Engineer: The target is a bacterial helix-turn-helix transcriptional regulator: MNRRSGCKDARFSVLTPRERDVMAYVAMGKPNKIIAAELGVSQRTIEAHRARIFQKMRVRNAVELARRLLAP
The starting nanobody, numbered sequentially, is: EVQLVESGGGQVETGGSLRLSCQASGSTSSIFFMAWFRQRPGKEREFVATIIIRSGSTTYGSSVKGRFTISRDNAKSTVYLQMNSLKPEDTAVYYCYANTKTGRSWGQGTQVTVSS

Folding the sequences together gives this model.
Amino acid sequence: MNRRSGCKDARFSVLTPRERDVMAYVAMGKPNKIIAAELGVSQRTIEAHRARIFQKMRVRNAVELARRLLAP
Amino acid sequence: EVQLVESGGGQVETGGSLRLSCQASGSTSSIFFMAWFRQRPGKEREFVATIIIRSGSTTYGSSVKGRFTISRDNAKSTVYLQMNSLKPEDTAVYYCYANTKTGRSWGQGTQVTVSS
């Protein structure tokens, strides 16, 4: 089982400014095509940012990311 | 740490308008983005709108797009939610949210009630 335990709080500080921009869209469930169009970059670039966001936030997917952002 | 205080909620008739405010205090330079969420009676908290503080870029939930506008006044560390063409389905507690360097902050919520 490869599920990661969440780390708290300071995790947001490890994201670059661009990764934080992308994180907002990913957490809202926007598909990569839409994010790429809105940010004026390629889908490949968004895929790379998503992968780094998931790694740095220790989540496996956008659903886990959203839950981490919204959990009380 | 960042503290958030919402205001501007209240009761309004269908078709009316309200403007919500959320004032941030504390370490406000650490804020990456701010957002509004809402919790309708018997439903889970749902996304309404977000604004990325550095770029001003906005995103809206599909049920409010075209009717609600999020904006910011960085000098006052405040974001606003202008809600137009309100419907009974918009009745909810509206929460301000900030994503910051040290984590996330939620306001206590402000009630919006839209009567038929």

Analyst: All structures and binding outcomes here are predictions from modelled complexes, not measurements.

Engineer: What do Y97D and R104Y do in the binder's CDR3?

Analyst: They give a poorer predicted binder, so the start remains the incumbent. Neither design docks convincingly, leaving no reliable contacts to explain the difference.

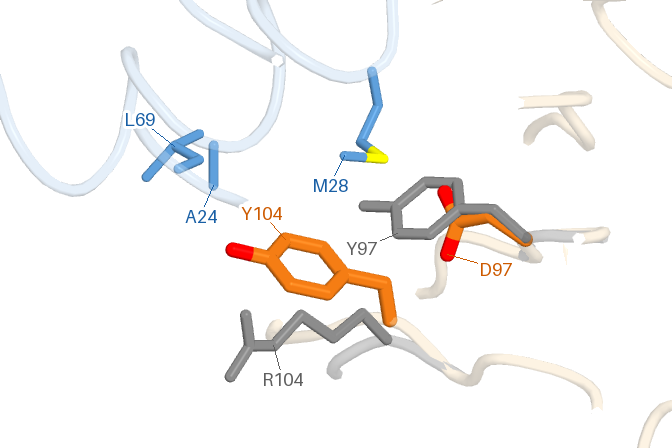
Y97D and R104Y with target A24, M28 and L69, the old binder overlaid on the new pose, with old side chains gray, new ones orange and target residues blue. Only one of the repeated predictions is pictured each time, with dashes for its possible hydrogen bonds; only those that persist from model to model count as bonds in the text.

Engineer: How about F33W in CDR1 with N99L in CDR3?

Analyst: The modelled interaction gets stronger, making this the incumbent. A credible pose emerges: W33 hydrogen-bonds to the target's R20 backbone and rests against its A24 and L69, while L99 meets target F12. Tryptophan offers a ring NH that phenylalanine lacks, and leucine suits an aromatic neighbour, though either substitution could be responsible.

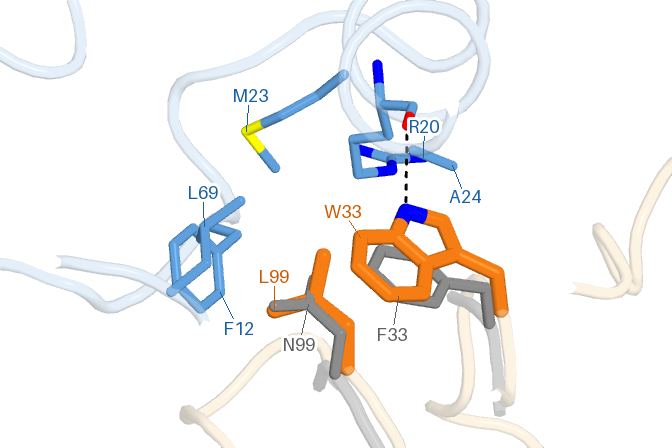
F33W and N99L with target F12, R20, M23, A24 and L69.

Engineer: And F32S, in CDR1?

Analyst: It is a far better predicted binder and takes over. F32 lies against target F12 and R20, whereas serine keeps the R20 contact and adds a hydrogen bond to it. Binder L99 and K101 also reach R20, and K101 pairs backbones with target S13. Removing the ring probably lets CDR3 settle closer.

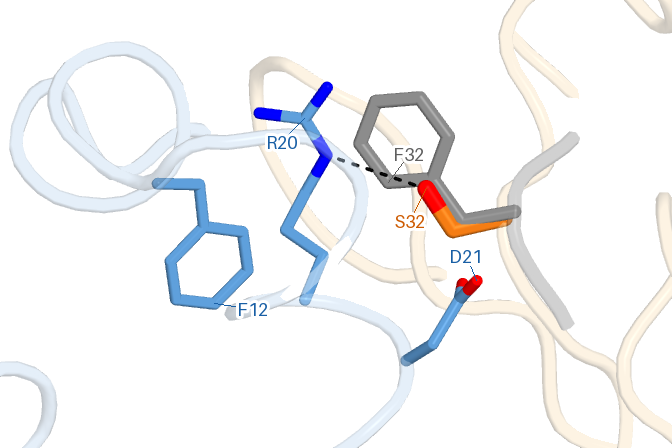
F32S with target F12, R20 and D21.

Engineer: What about S32V together with T102F in CDR3?

Analyst: The pair is predicted to be severely damaging, so both are dropped. Valine touches target R20 but has no hydroxyl to bond with it, and binder W33 loses its R20 backbone bond too. F102 keeps threonine's backbone pairing with target D9. That casts suspicion on valine without clearing phenylalanine.

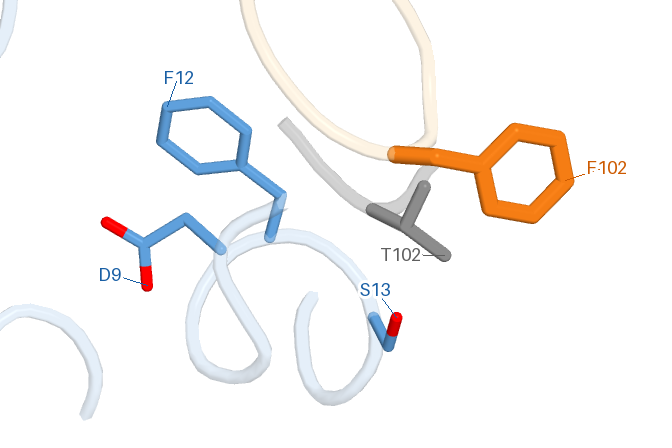
T102F with target D9, F12 and S13.

Engineer: How does I52Y fare in CDR2?

Analyst: The modelled interaction gets much weaker, and isoleucine stays. I52 sits against target D21 and Y25, while tyrosine contacts A24 and Y25. Binder S32 and W33 both lose their bonds to target R20, suggesting that the larger ring displaces CDR1.

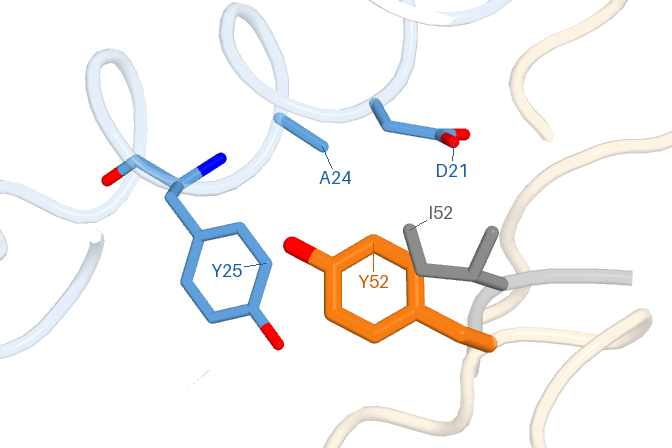
I52Y with target D21, A24 and Y25.

Engineer: What happens with R104I?

Analyst: It is predicted to be tolerated, with no real gain, so the incumbent stands. Arginine touches target C7 and F12 and bonds to the backbone of C7, A71 and P72. Isoleucine trades that for nonpolar contact with target F12 and L69, perhaps an even exchange.

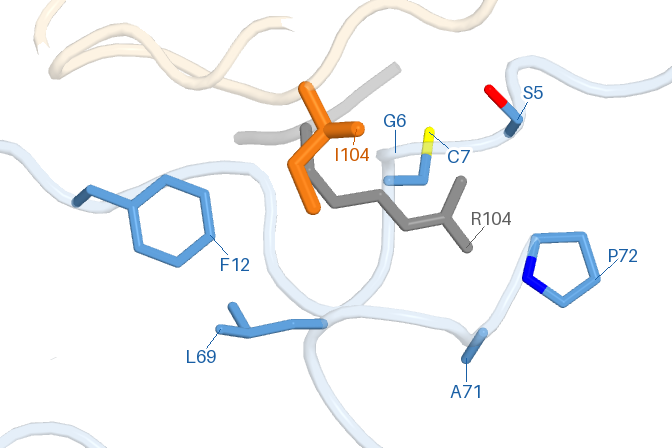
R104I with target S5, G6, C7, F12, L69, A71 and P72.

Engineer: And its neighbour, G103E?

Analyst: This is expected to help, and it joins the incumbent. Glycine only grazes the target, whereas glutamate lies against target K8. The charges are complementary, though no salt bridge appears. Binder R104 also gains a bond to the target's R68 backbone and contact with L69 and A71, so the benefit may be partly indirect.

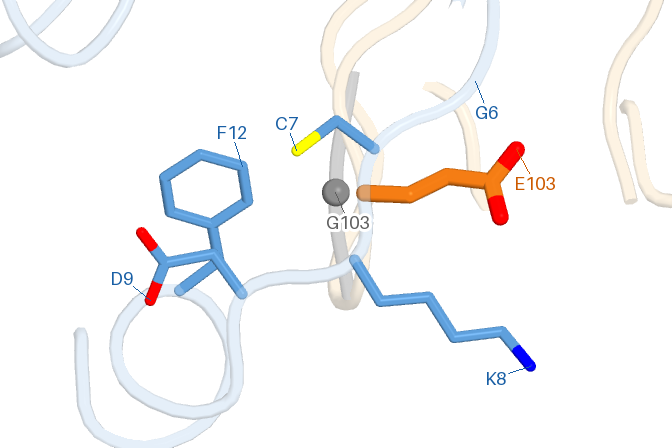
G103E with target G6, C7, K8, D9 and F12.

Engineer: What if W33F is combined with R104A?

Analyst: That is a much poorer predicted binder and is set aside. Phenylalanine keeps target A24 but loses M28 and the R20 backbone bond. Alanine retains only target F12 from arginine's broad network, and the pose moves. Either loss could matter.

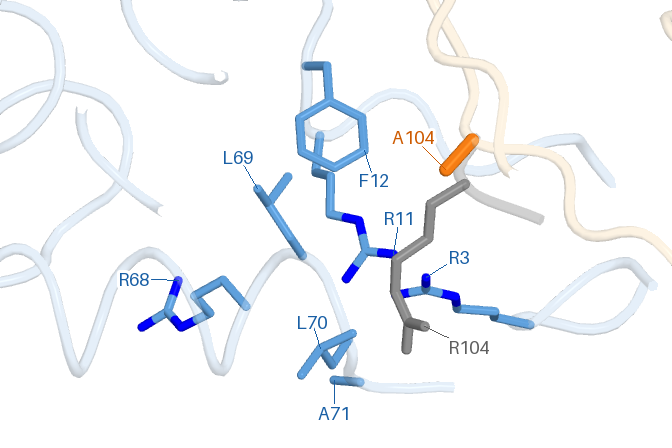
R104A with target R3, R11, F12, R68, L69, L70 and A71.

Engineer: What about R104L alone?

Analyst: It is expected to hurt badly, so arginine stays. Leucine touches target F12 and L69 but loses arginine's hydrogen bonds, and binder W106 lets go of target A71 and P72. Isoleucine's own contacts are the same, so they don't explain the contrast. Side-chain shape or the newly present binder E103 might.

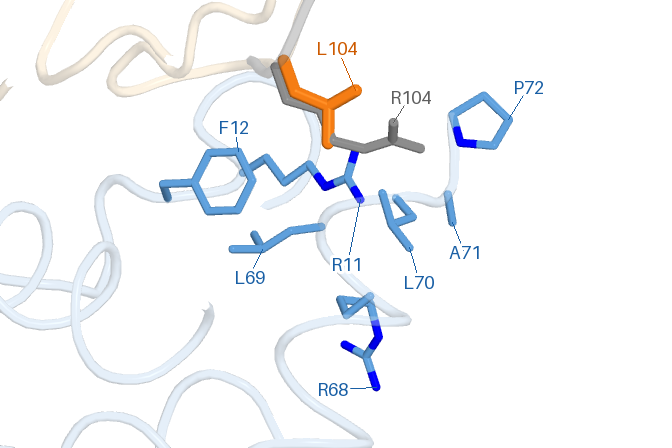
R104L with target R11, F12, R68, L69, L70, A71 and P72.

Engineer: How do L99S and E103Y do?

Analyst: They are predicted to be highly damaging, and neither is kept. L99 nestles among target F12, R20, M23 and L69, while serine scarcely reaches F12 and M23. Tyrosine extends glutamate's K8 contact to target G6 and C7 but removes the charge. An underfilled hydrophobic patch is a plausible cause, though not an isolated one.

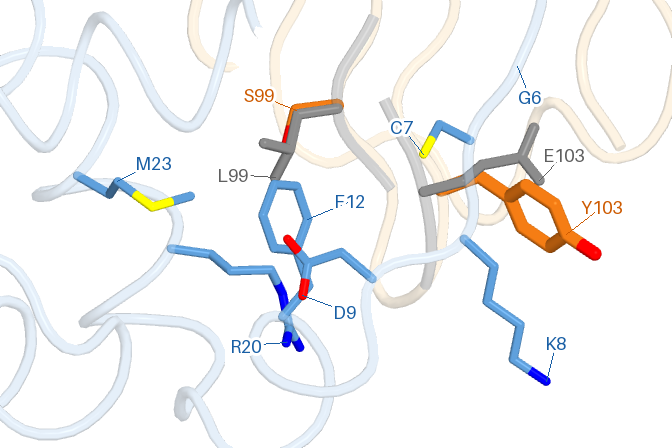
L99S and E103Y with target G6, C7, K8, D9, F12, R20 and M23.

Engineer: And I52L with R104V?

Analyst: Together they are predicted to be advantageous and become the incumbent. Leucine preserves the contacts with target D21 and Y25, while valine gives up arginine's hydrogen bonds and sits against target R11 and F12. The binder repositions: its F47 reaches target A27, and its T59 touches M28 and bonds to E38. This fit may outweigh the losses, including binder R54's salt bridge to target D21, but neither substitution can be credited alone.

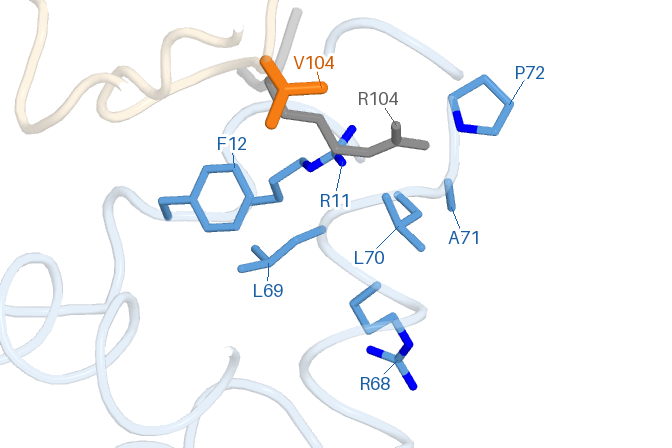
R104V with target R11, F12, R68, L69, L70, A71 and P72.

Engineer: What does T50W do in CDR2?

Analyst: The modelled interaction weakens sharply, so threonine stays. It only brushes target A24 and M28, whereas tryptophan presses on A27 and M28. Binder F47 loses target A27, and binder T59 loses Y25 and its bond to K30. The bulky ring seems to crowd out its neighbours.

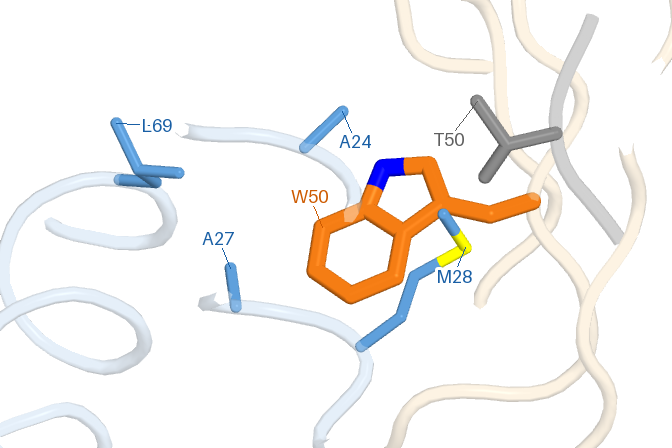
T50W with target A24, A27, M28 and L69.

Engineer: How about S57N in CDR2 with L99M?

Analyst: This design is a poorer predicted binder and is not adopted. Serine hardly meets target Y25 and L39, while asparagine bonds to the target's E38 backbone. Methionine touches target F12 and M23 just as leucine does, so the contacts leave the decline unexplained.

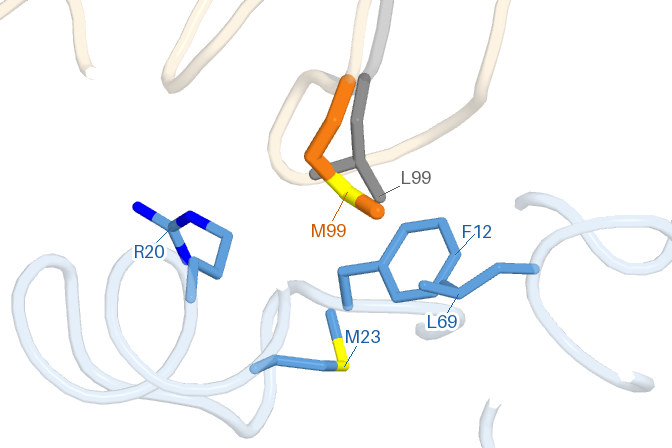
L99M with target F12, R20, M23 and L69.

Engineer: And S57N by itself?

Analyst: Predicted binding is essentially unchanged, and the incumbent holds. The bond to the target's E38 backbone forms again without evident benefit. This implicates L99M in the previous design, perhaps because flexible methionine fits less snugly than branched leucine.

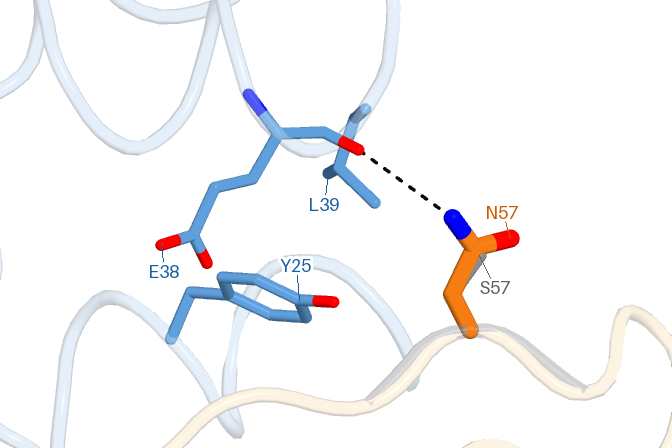
S57N with target Y25, E38 and L39.

Engineer: What about T100L and K101R in CDR3?

Analyst: They are predicted to be tolerated but no improvement, so neither carries forward. Position 100 only skims the target with either residue. Arginine keeps lysine's R20 contact and its backbone pairing with target F12 and S13, bonds that need no particular side chain.

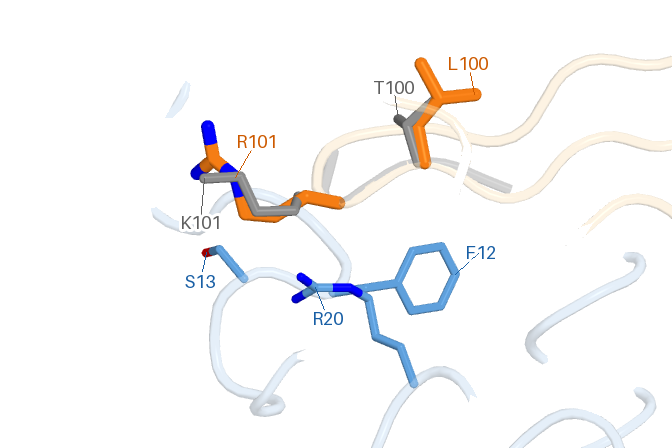
T100L and K101R with target F12, S13 and R20.

Engineer: What does S32F do in this setting?

Analyst: It is expected to hurt greatly, and serine stays. Phenylalanine leans on target R20 without hydrogen-bonding to it, binder K101 loses its pairing with target F12, and binder T59 loses its bond to E38. This mirrors F32S and supports a small polar residue here.

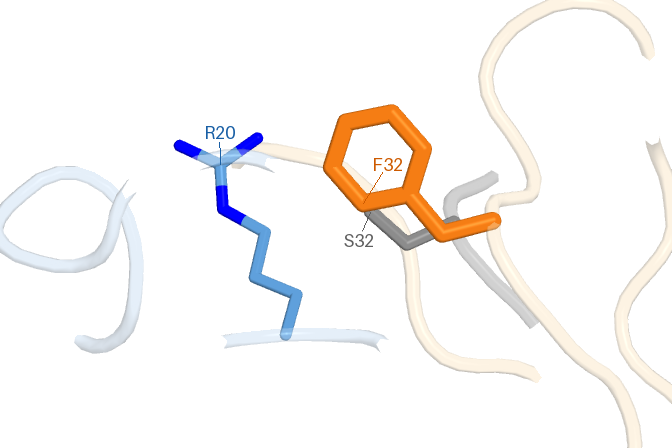
S32F with target R20.

Engineer: Which design comes out best overall?

Analyst: The incumbent with F32S, F33W, I52L, N99L, G103E and R104V is a far better predicted binder than the start, with a confidently modelled interface: EVQLVESGGGQVETGGSLRLSCQASGSTSSISWMAWFRQRPGKEREFVATILIRSGSTTYGSSVKGRFTISRDNAKSTVYLQMNSLKPEDTAVYYCYALTKTEVSWGQGTQVTVSS

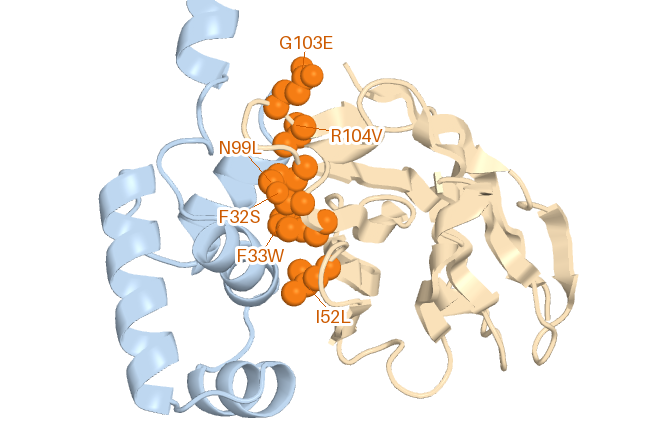
The final complex, with the target pale blue, the binder pale orange and side chains that differ from the start as orange spheres.

Engineer: What does this target want from a binder?

Analyst: The predictions favor hydrogen bonds to target R20 from a small polar serine at binder position 32 and a tryptophan at 33, which also covers target A24 and L69. They favor leucine at 99 against target F12 and M23, and a medium aliphatic residue at 52 against D21 and Y25. Binder K101 supplies backbone pairing with target F12 and S13, T59 bonds to target K30 and E38, and framework F37, F47, Y97 and W106 cover target A27, M28, L69 and L70.

Glutamate is preferred to glycine at 103, although its target contact does not persist in the final model. Position 104 seems to depend on context, with valine favored alongside L52. The predictions argue against large rings at 32, 50 and 52, methionine at 99 and leucine at 104, and against new contacts that come at the cost of the bonds to target R20.